Editing a minibinder against a DUF4178 domain-containing protein

The target, from Chromatiaceae: MLTRLILPTLVPRAADYNVRNSPNLHIGDLVMLKITGKWKIIEMEQWDLKFIDEQGPGYFEFKSNNQGSFMFGYVEGEIDFRESESKHSRIEYSWIGQDEMDDASGRGYFEIVNDNEIYGEIFFHQGDSSWVKATKIK

The starting binder, 76 residues long: MKPKEFLKIIRKFHKQQDEKSKKKIKKEFREFRKQRKKPGGDVTEEELLKFLKNFKDMPDFRKKVLKEFREVEKKN

Predicted starting complex, target first:
Amino acid sequence: MLTRLILPTLVPRAADYNVRNSPNLHIGDLVMLKITGKWKIIEMEQWDLKFIDEQGPGYFEFKSNNQGSFMFGYVEGEIDFRESESKHSRIEYSWIGQDEMDDASGRGYFEIVNDNEIYGEIFFHQGDSSWVKATKIK
Amino acid sequence: MKPKEFLKIIRKFHKQQDEKSKKKIKKEFREFRKQRKKPGGDVTEEELLKFLKNFKDMPDFRKKVLKEFREVEKKN
């Protein structure tokens, strides 16, 4: 007996083993599809929204070619990202850009919280770090 | 001029300066942004000229920034 799939009325913690009838689909491939798009920053550990949005809405953007970008406050950068080898709902990235007048670079990650929300962190090389919460714009 | 465009102009000519001048531009830009009445609002030529008054000792920087500001504003 496929013990489980017949008992839909018993839905335990579905997030951990929700079975899909999608042949040949790997769960990890879904993160690259779901992360693609533009995400409005709604909260960061280190900065308030007044600063984040001072030069326009703060955002992270991820494209289907593993390239992206971000801007918040006086910080901006270009992103190179890939699916995490250790966690399927997570991407990991490096970035290079500017912090006000200074060259800046670093790394980070984002995880899918749900269809419209991501959570992650940005790390500055030899600098600060901050977690980030963002919501889908498109 | 949008604040992001203004920042790009200042960055462009900041990179061309010696280290002493780079430190001054960074300091003065920080003071400029702190003193703005509407930090996310457009930067006017009047505000630019007040900013540039701090750079009487750097006439080439002043001229380049003002010229670029005016050229970008023509496109807008």
């Amino acid at each position: 007996m496929l013990t489980r799939l017949i008992l839909p009325t018993l839905v335990p913690r579905a997030a951990d083993y929700n079975v899909r009838n999608s042949p040949n689909l790997h769960i990890g491939d879904l993160v690259m599809l779901k992360i693609t798009g533009k995400w409005k920053i709604i909260e960061m550990e280190q900065w308030d929204l007044k600063f984040i949005d001072e030069q326009g809405p703060g955002y992270f953007e991820f494209k289907s070619n593993n390239q992206g970008s971000f801007m918040f406050g006086y910080v901006e950068g270009e992103i190179d990202f890939r699916e995490s080898e250790s966690k399927h709902s997570r991407i990991e990235y490096s970035w290079i850009g500017q912090d006000e007048m200074d060259d800046a670079s670093g790394r980070g990650y984002f995880e899918i919280v749900n269809d419209n929300e991501i959570y992650g962190e940005i790390f500055f090389h030899q600098g600060d770090s901050s977690w980030v919460k963002a919501t889908k714009i498109k | 001029m949008k604040p992001k465009e203004f920042l790009k102009i200042i960055r462009k000519f900041h990179k061309q300066q010696d280290e002493k001048s780079k430190k001054k531009i960074k300091k003065e830009f920080r003071e400029f942004r702190k003193q703005r009445k509407k930090p996310g609002g457009d930067v006017t030529e009047e505000e630019l000229l007040k900013f540039l008054k701090n750079f009487k000792d750097m006439p080439d920087f002043r001229k380049k920034v003002l010229k670029e500001f005016r050229e970008v504003e023509k496109k807008n």

The site is mostly loops, where target Y74 and M101 offer greasy surface beside acidic E100 and D102, with M71 and E76 on nearby strands. The binder faces it with two helices and a loop. Here, residues numbered above 50 belong to the target and lower ones to the binder. Every structure, and every verdict on binding, is computed rather than measured.

1. Q: I'm curious: with K to R at position 15 and R to K at position 33, is the target held more firmly than by the incumbent, our starting design? A: No, less firmly, by prediction. K15, on helix 1, has no steady contact, while R33, on helix 2, lies against Y74 and salt-bridges E100. Lysine keeps the charge but lacks arginine's flat tip, which may matter, though the variant cannot be placed reliably.

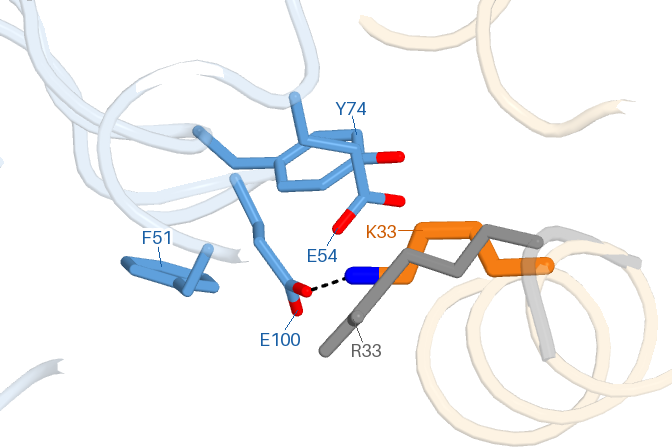
R to K at position 33 near target Y74 and E100, with the old side chain gray, the new orange and target residues blue. Dashes in these pictures mark polar contacts in a single prediction; a bond that most other predictions lack is treated as absent in the text.

2. Q: Does a variant with F to Y at position 29 and R to F at position 30 outperform the incumbent? A: Yes, its predicted binding is better, and both edits carry forward. On helix 2, Y29 preserves the ring's contacts with Y74, E100 and M101. F30 gives up a salt bridge and only grazes E100, but R11, K26 and R33 gain packing against M101, D102 and E100 respectively. That snugger fit may compensate.

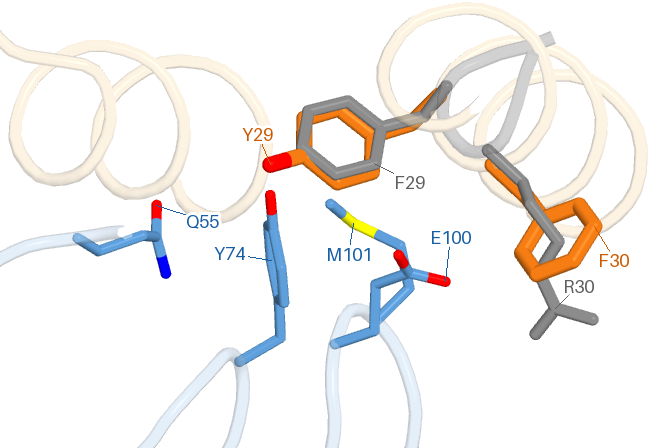
F to Y at position 29 and R to F at position 30, near target Y74, E100 and M101.

3. Q: Quick check on F to L at position 13 with Q to S at position 17: gain, loss or wash? A: A predicted gain, so both stay. Neither position, on helix 1 and the following loop, steadily touches the target before or after. P3 gains contact with Q55 and R33 loses some packing against E100, so any benefit is probably indirect.

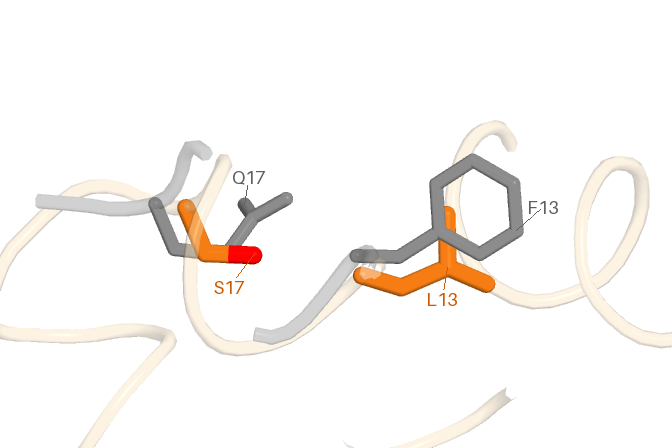
F to L at position 13 and Q to S at position 17, with no target residue close enough to draw.

4. Q: Is K to M at position 4 likely to strengthen binding? A: No, it is predicted to weaken it. Both side chains, early in helix 1, rest against Q55 and M71. Losing a positive charge near this acidic site may hurt, but the contacts don't explain the result: K8 even gains a salt bridge to E76.

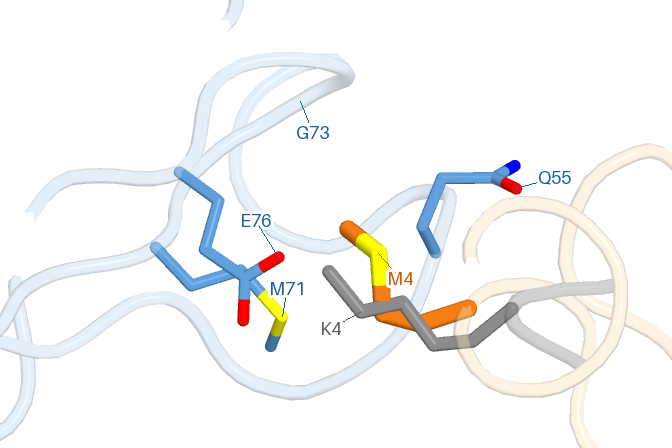
K to M at position 4, near target Q55, M71 and E76.

5. Q: K to Y at position 4 with Y to F at position 29: keep or toss? A: Either; predicted binding is about the same, so the incumbent stays. Y4 retains the Q55 and M71 contacts and adds hydrogen bonds to Q55 and E76, perhaps making up for the lost charge. F29 touches the same residues as Y29.

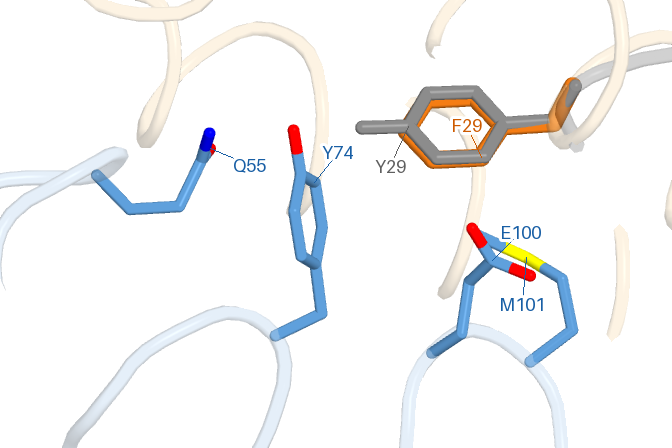
Y to F at position 29, near target Y74, E100 and M101.

6. Q: Suppose we make P to N at position 3 and K to Q at position 4. Is the binder poorer? A: No, about as good in the model, and the incumbent stands. Both new amides hydrogen-bond to Q55, and the backbone of loop residues P39 and G40 bonds to Y74. Position 4 leaves M71 and Y29 leaves Y74, so gains and losses may cancel.

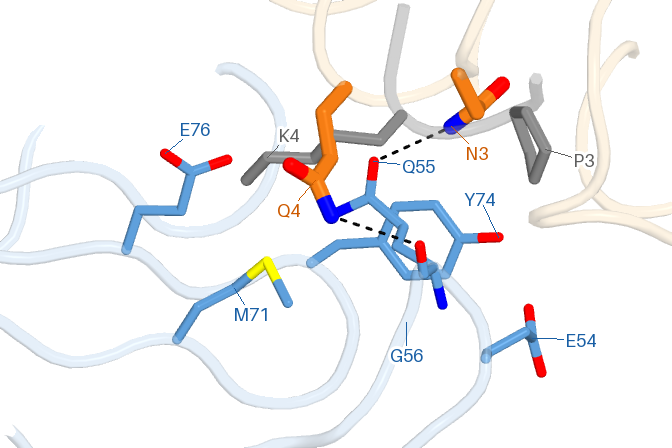
P to N at position 3 and K to Q at position 4, near target Q55 and M71.

7. Q: Do P to D at position 3 and R to H at position 11 give a firmer hold? A: No, a far weaker predicted hold, with no dependable placement. In the incumbent, P3 touches Q55, while R11 on helix 1 salt-bridges E76, hydrogen-bonds to the Y74 and E100 backbones, and contacts Q98 and M101. Shorter, mostly neutral histidine probably cannot span that network, though D3 may contribute.

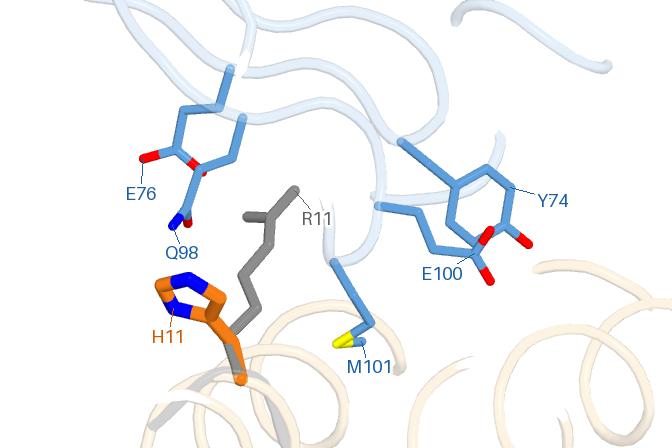
R to H at position 11, overlaid on the earlier design's pose near target Y74, E76 and E100.

8. Q: Does L to F at position 7 with F to L at position 30 beat the incumbent? A: No, it is predicted to underperform badly. L7, on helix 1, only brushes Q55, Y74 and M101, as F30 does E100. The variant's position is uncertain, and such light contacts don't explain so large a drop.

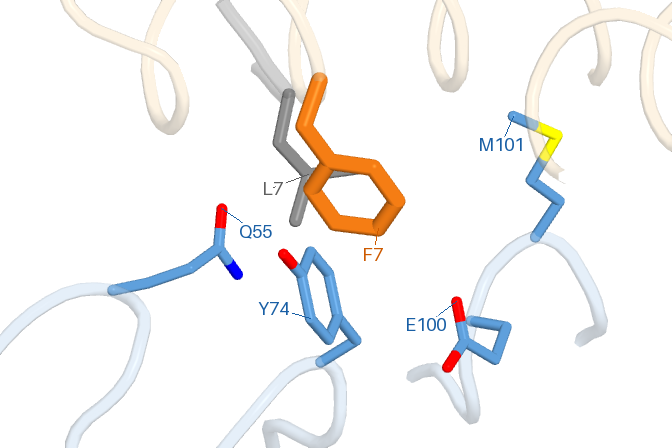
L to F at position 7, near target Q55, Y74 and M101.

9. Q: K to D at position 8: gain, loss or wash? A: A computed gain, and this variant becomes the incumbent. K8, on helix 1, has no steady contact, whereas D8 sits near the like-charged E76, normally a liability. K4 gains a backbone hydrogen bond to Q55, so the helix may settle better, but the contacts explain little.

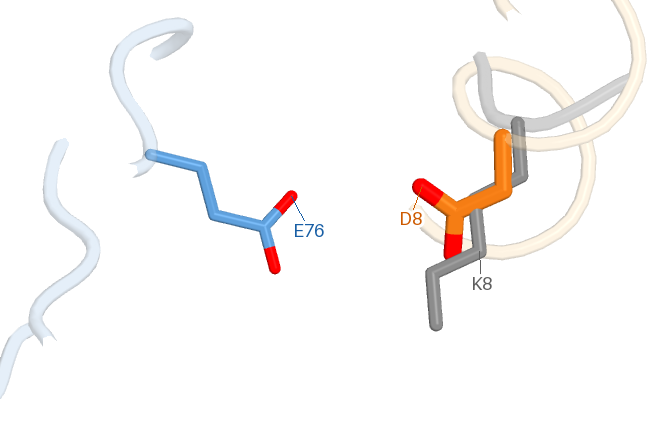
K to D at position 8, near target E76.

10. Q: Are K to E at position 26 and Y to V at position 29 likely to strengthen binding? A: No, the prediction is far weaker, without a trustworthy pose. K26, on helix 2, lies against M101 and salt-bridges D102, which glutamate should repel. Valine also removes the ring that meets Y74, E100 and M101. Either edit could be responsible.

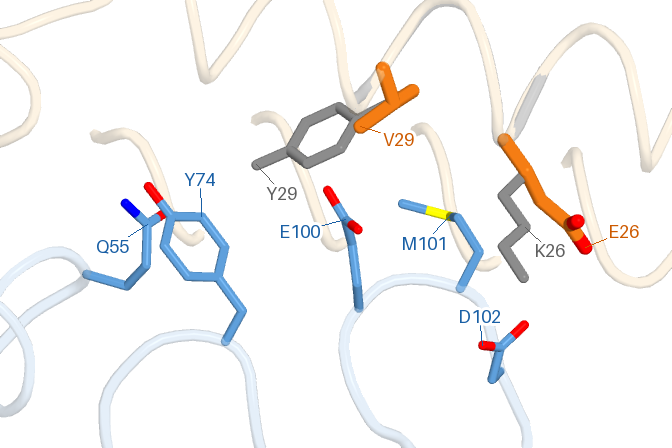
K to E at position 26 and Y to V at position 29, overlaid on the earlier design's pose near target M101 and D102.

11. Q: L to V at position 7 with R to Y at position 33: keep or toss? A: Toss; modelled binding worsens sharply, and no convincing arrangement emerges. Valine shortens a side chain that only skims the target. Tyrosine might still lean on Y74, but cannot replace R33's salt bridge to E100.

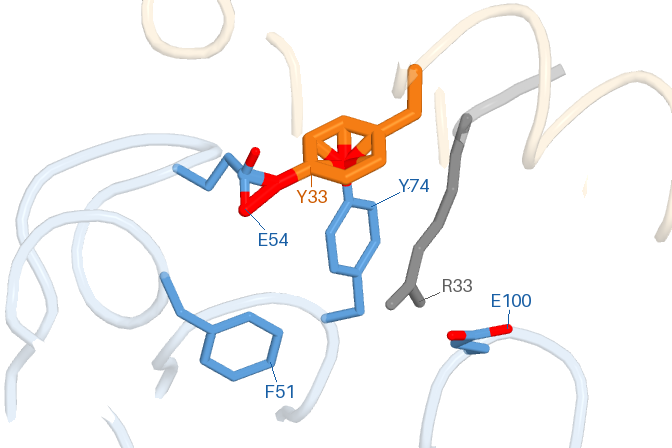
R to Y at position 33, near target Y74 and E100.

12. Q: Suppose the edit is Y to I at position 29. Is the binder poorer? A: Yes, much poorer, by prediction. I29 still touches E100 and M101 but not Y74, while P3's contact and K4's hydrogen bond with Q55 disappear. Greasiness alone seems insufficient; a broad ring may help seat the whole binder.

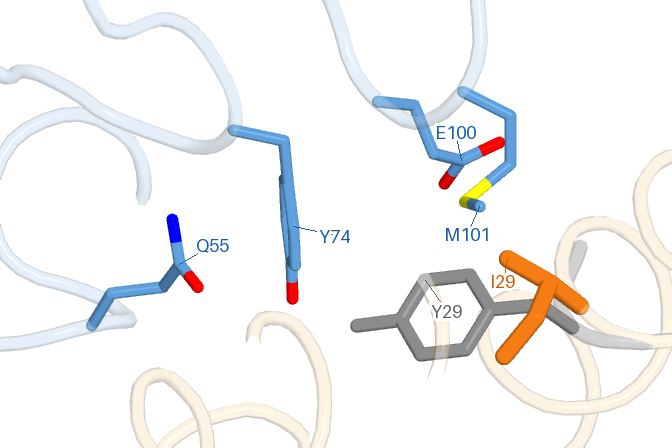
Y to I at position 29, near target Y74, E100 and M101.

13. Q: With I to A at position 10 and R to A at position 11, is the target bound more firmly? A: No, far less firmly in the model. Both alanines merely graze M101, which their predecessors pressed against, and R11's salt bridge and hydrogen bonds vanish. P3 and K4 again loosen from Q55. Binder I25 reaches M101, apparently without compensating.

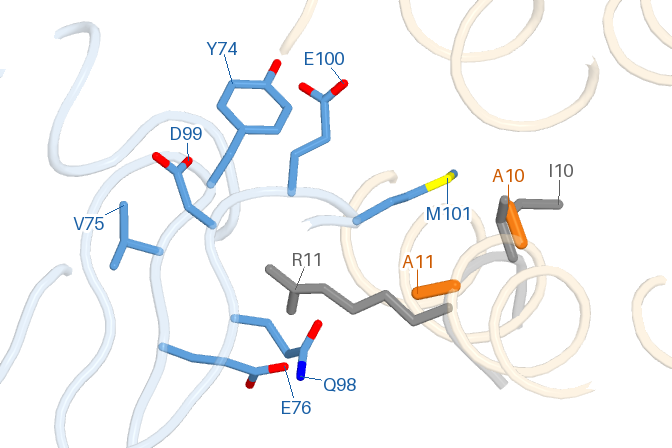
I to A at position 10 and R to A at position 11, near target E76, E100 and M101.

14. Q: Does the variant with Y to N at position 29 outperform the incumbent? A: No, its predicted binding is far worse, and its placement unreliable. Small, polar asparagine probably cannot cover Y74, E100 and M101 as the ring does.

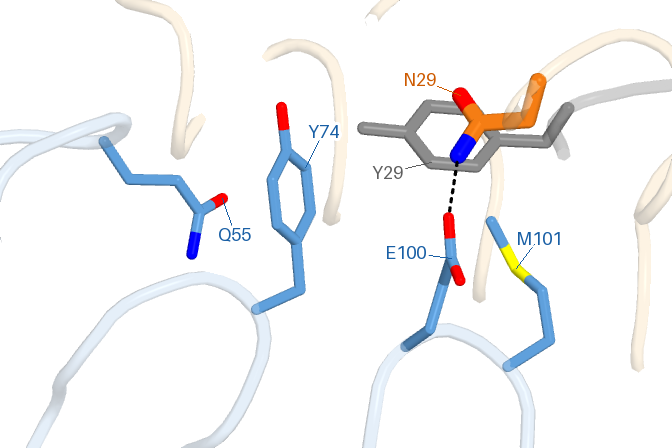
Y to N at position 29, near target Y74, E100 and M101.

15. Q: Quick check on R to F at position 11 with R to K at position 33: gain, loss or wash? A: A large predicted loss, with no clear binding position. Phenylalanine cannot supply R11's salt bridge to E76 or its bonds to the target backbone. K33 also appears in variant 1, so it may share the blame.

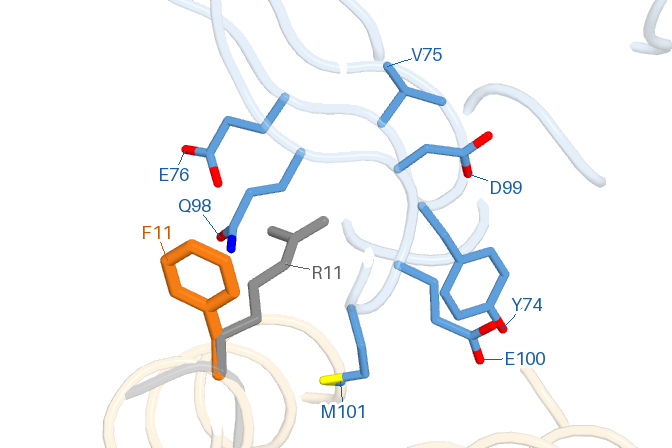
R to F at position 11, overlaid on the earlier design's pose near target Y74, E76 and E100.

16. Q: Are F to H at position 30 and R to I at position 33 likely to strengthen binding? A: No, they are predicted to weaken it. H30 hydrogen-bonds to E100, which F30 only skims. I33 rests against Y74 and E100 but forfeits the salt bridge, plausibly the greater cost.

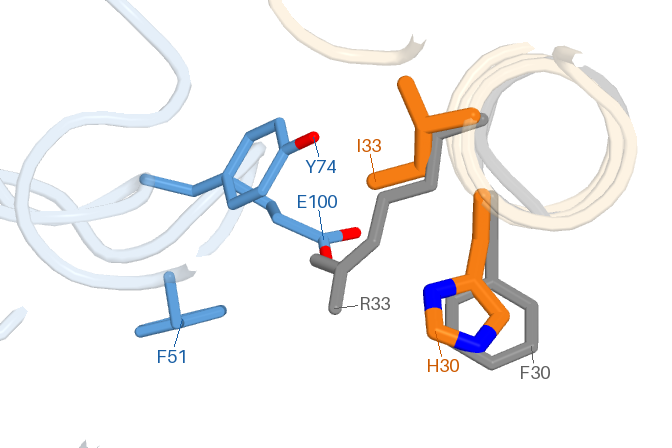
F to H at position 30 and R to I at position 33, near target Y74 and E100.

The best design is variant 9, which carries D8, L13, S17, Y29 and F30 and is predicted, with a confidently modelled interface, to bind far better than the start: MKPKEFLDIIRKLHKQSDEKSKKKIKKEYFEFRKQRKKPGGDVTEEELLKFLKNFKDMPDFRKKVLKEFREVEKKN

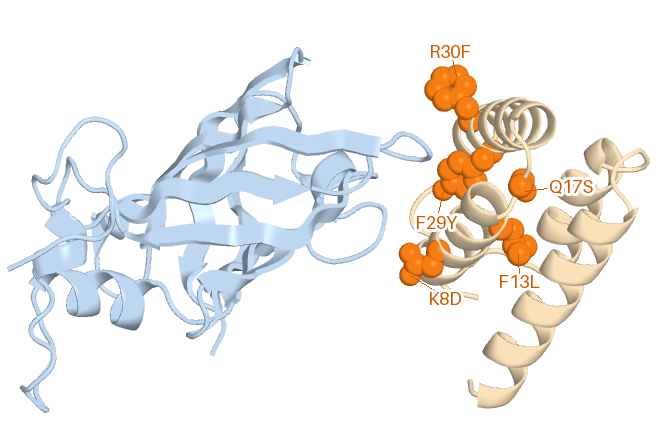
The final complex, with the target pale blue, the binder pale orange and side chains that differ from the start as orange spheres.

What does this target want? The predictions favor an aromatic ring, Y or F, at binder position 29, with I10 and H14 helping to surround target M101. They favor positive partners for the target's acids: R11 for E76 and the nearby backbone, K26 for D102, and R33 for E100. Those positions change only in paired edits, so their individual importance is inferred. Near Q55, position 4 seems to suit lysine or a side chain that can hydrogen-bond. The predictions disfavor methionine there, smaller non-aromatic residues at position 29, and variants that replace either arginine or reverse the charge of K26.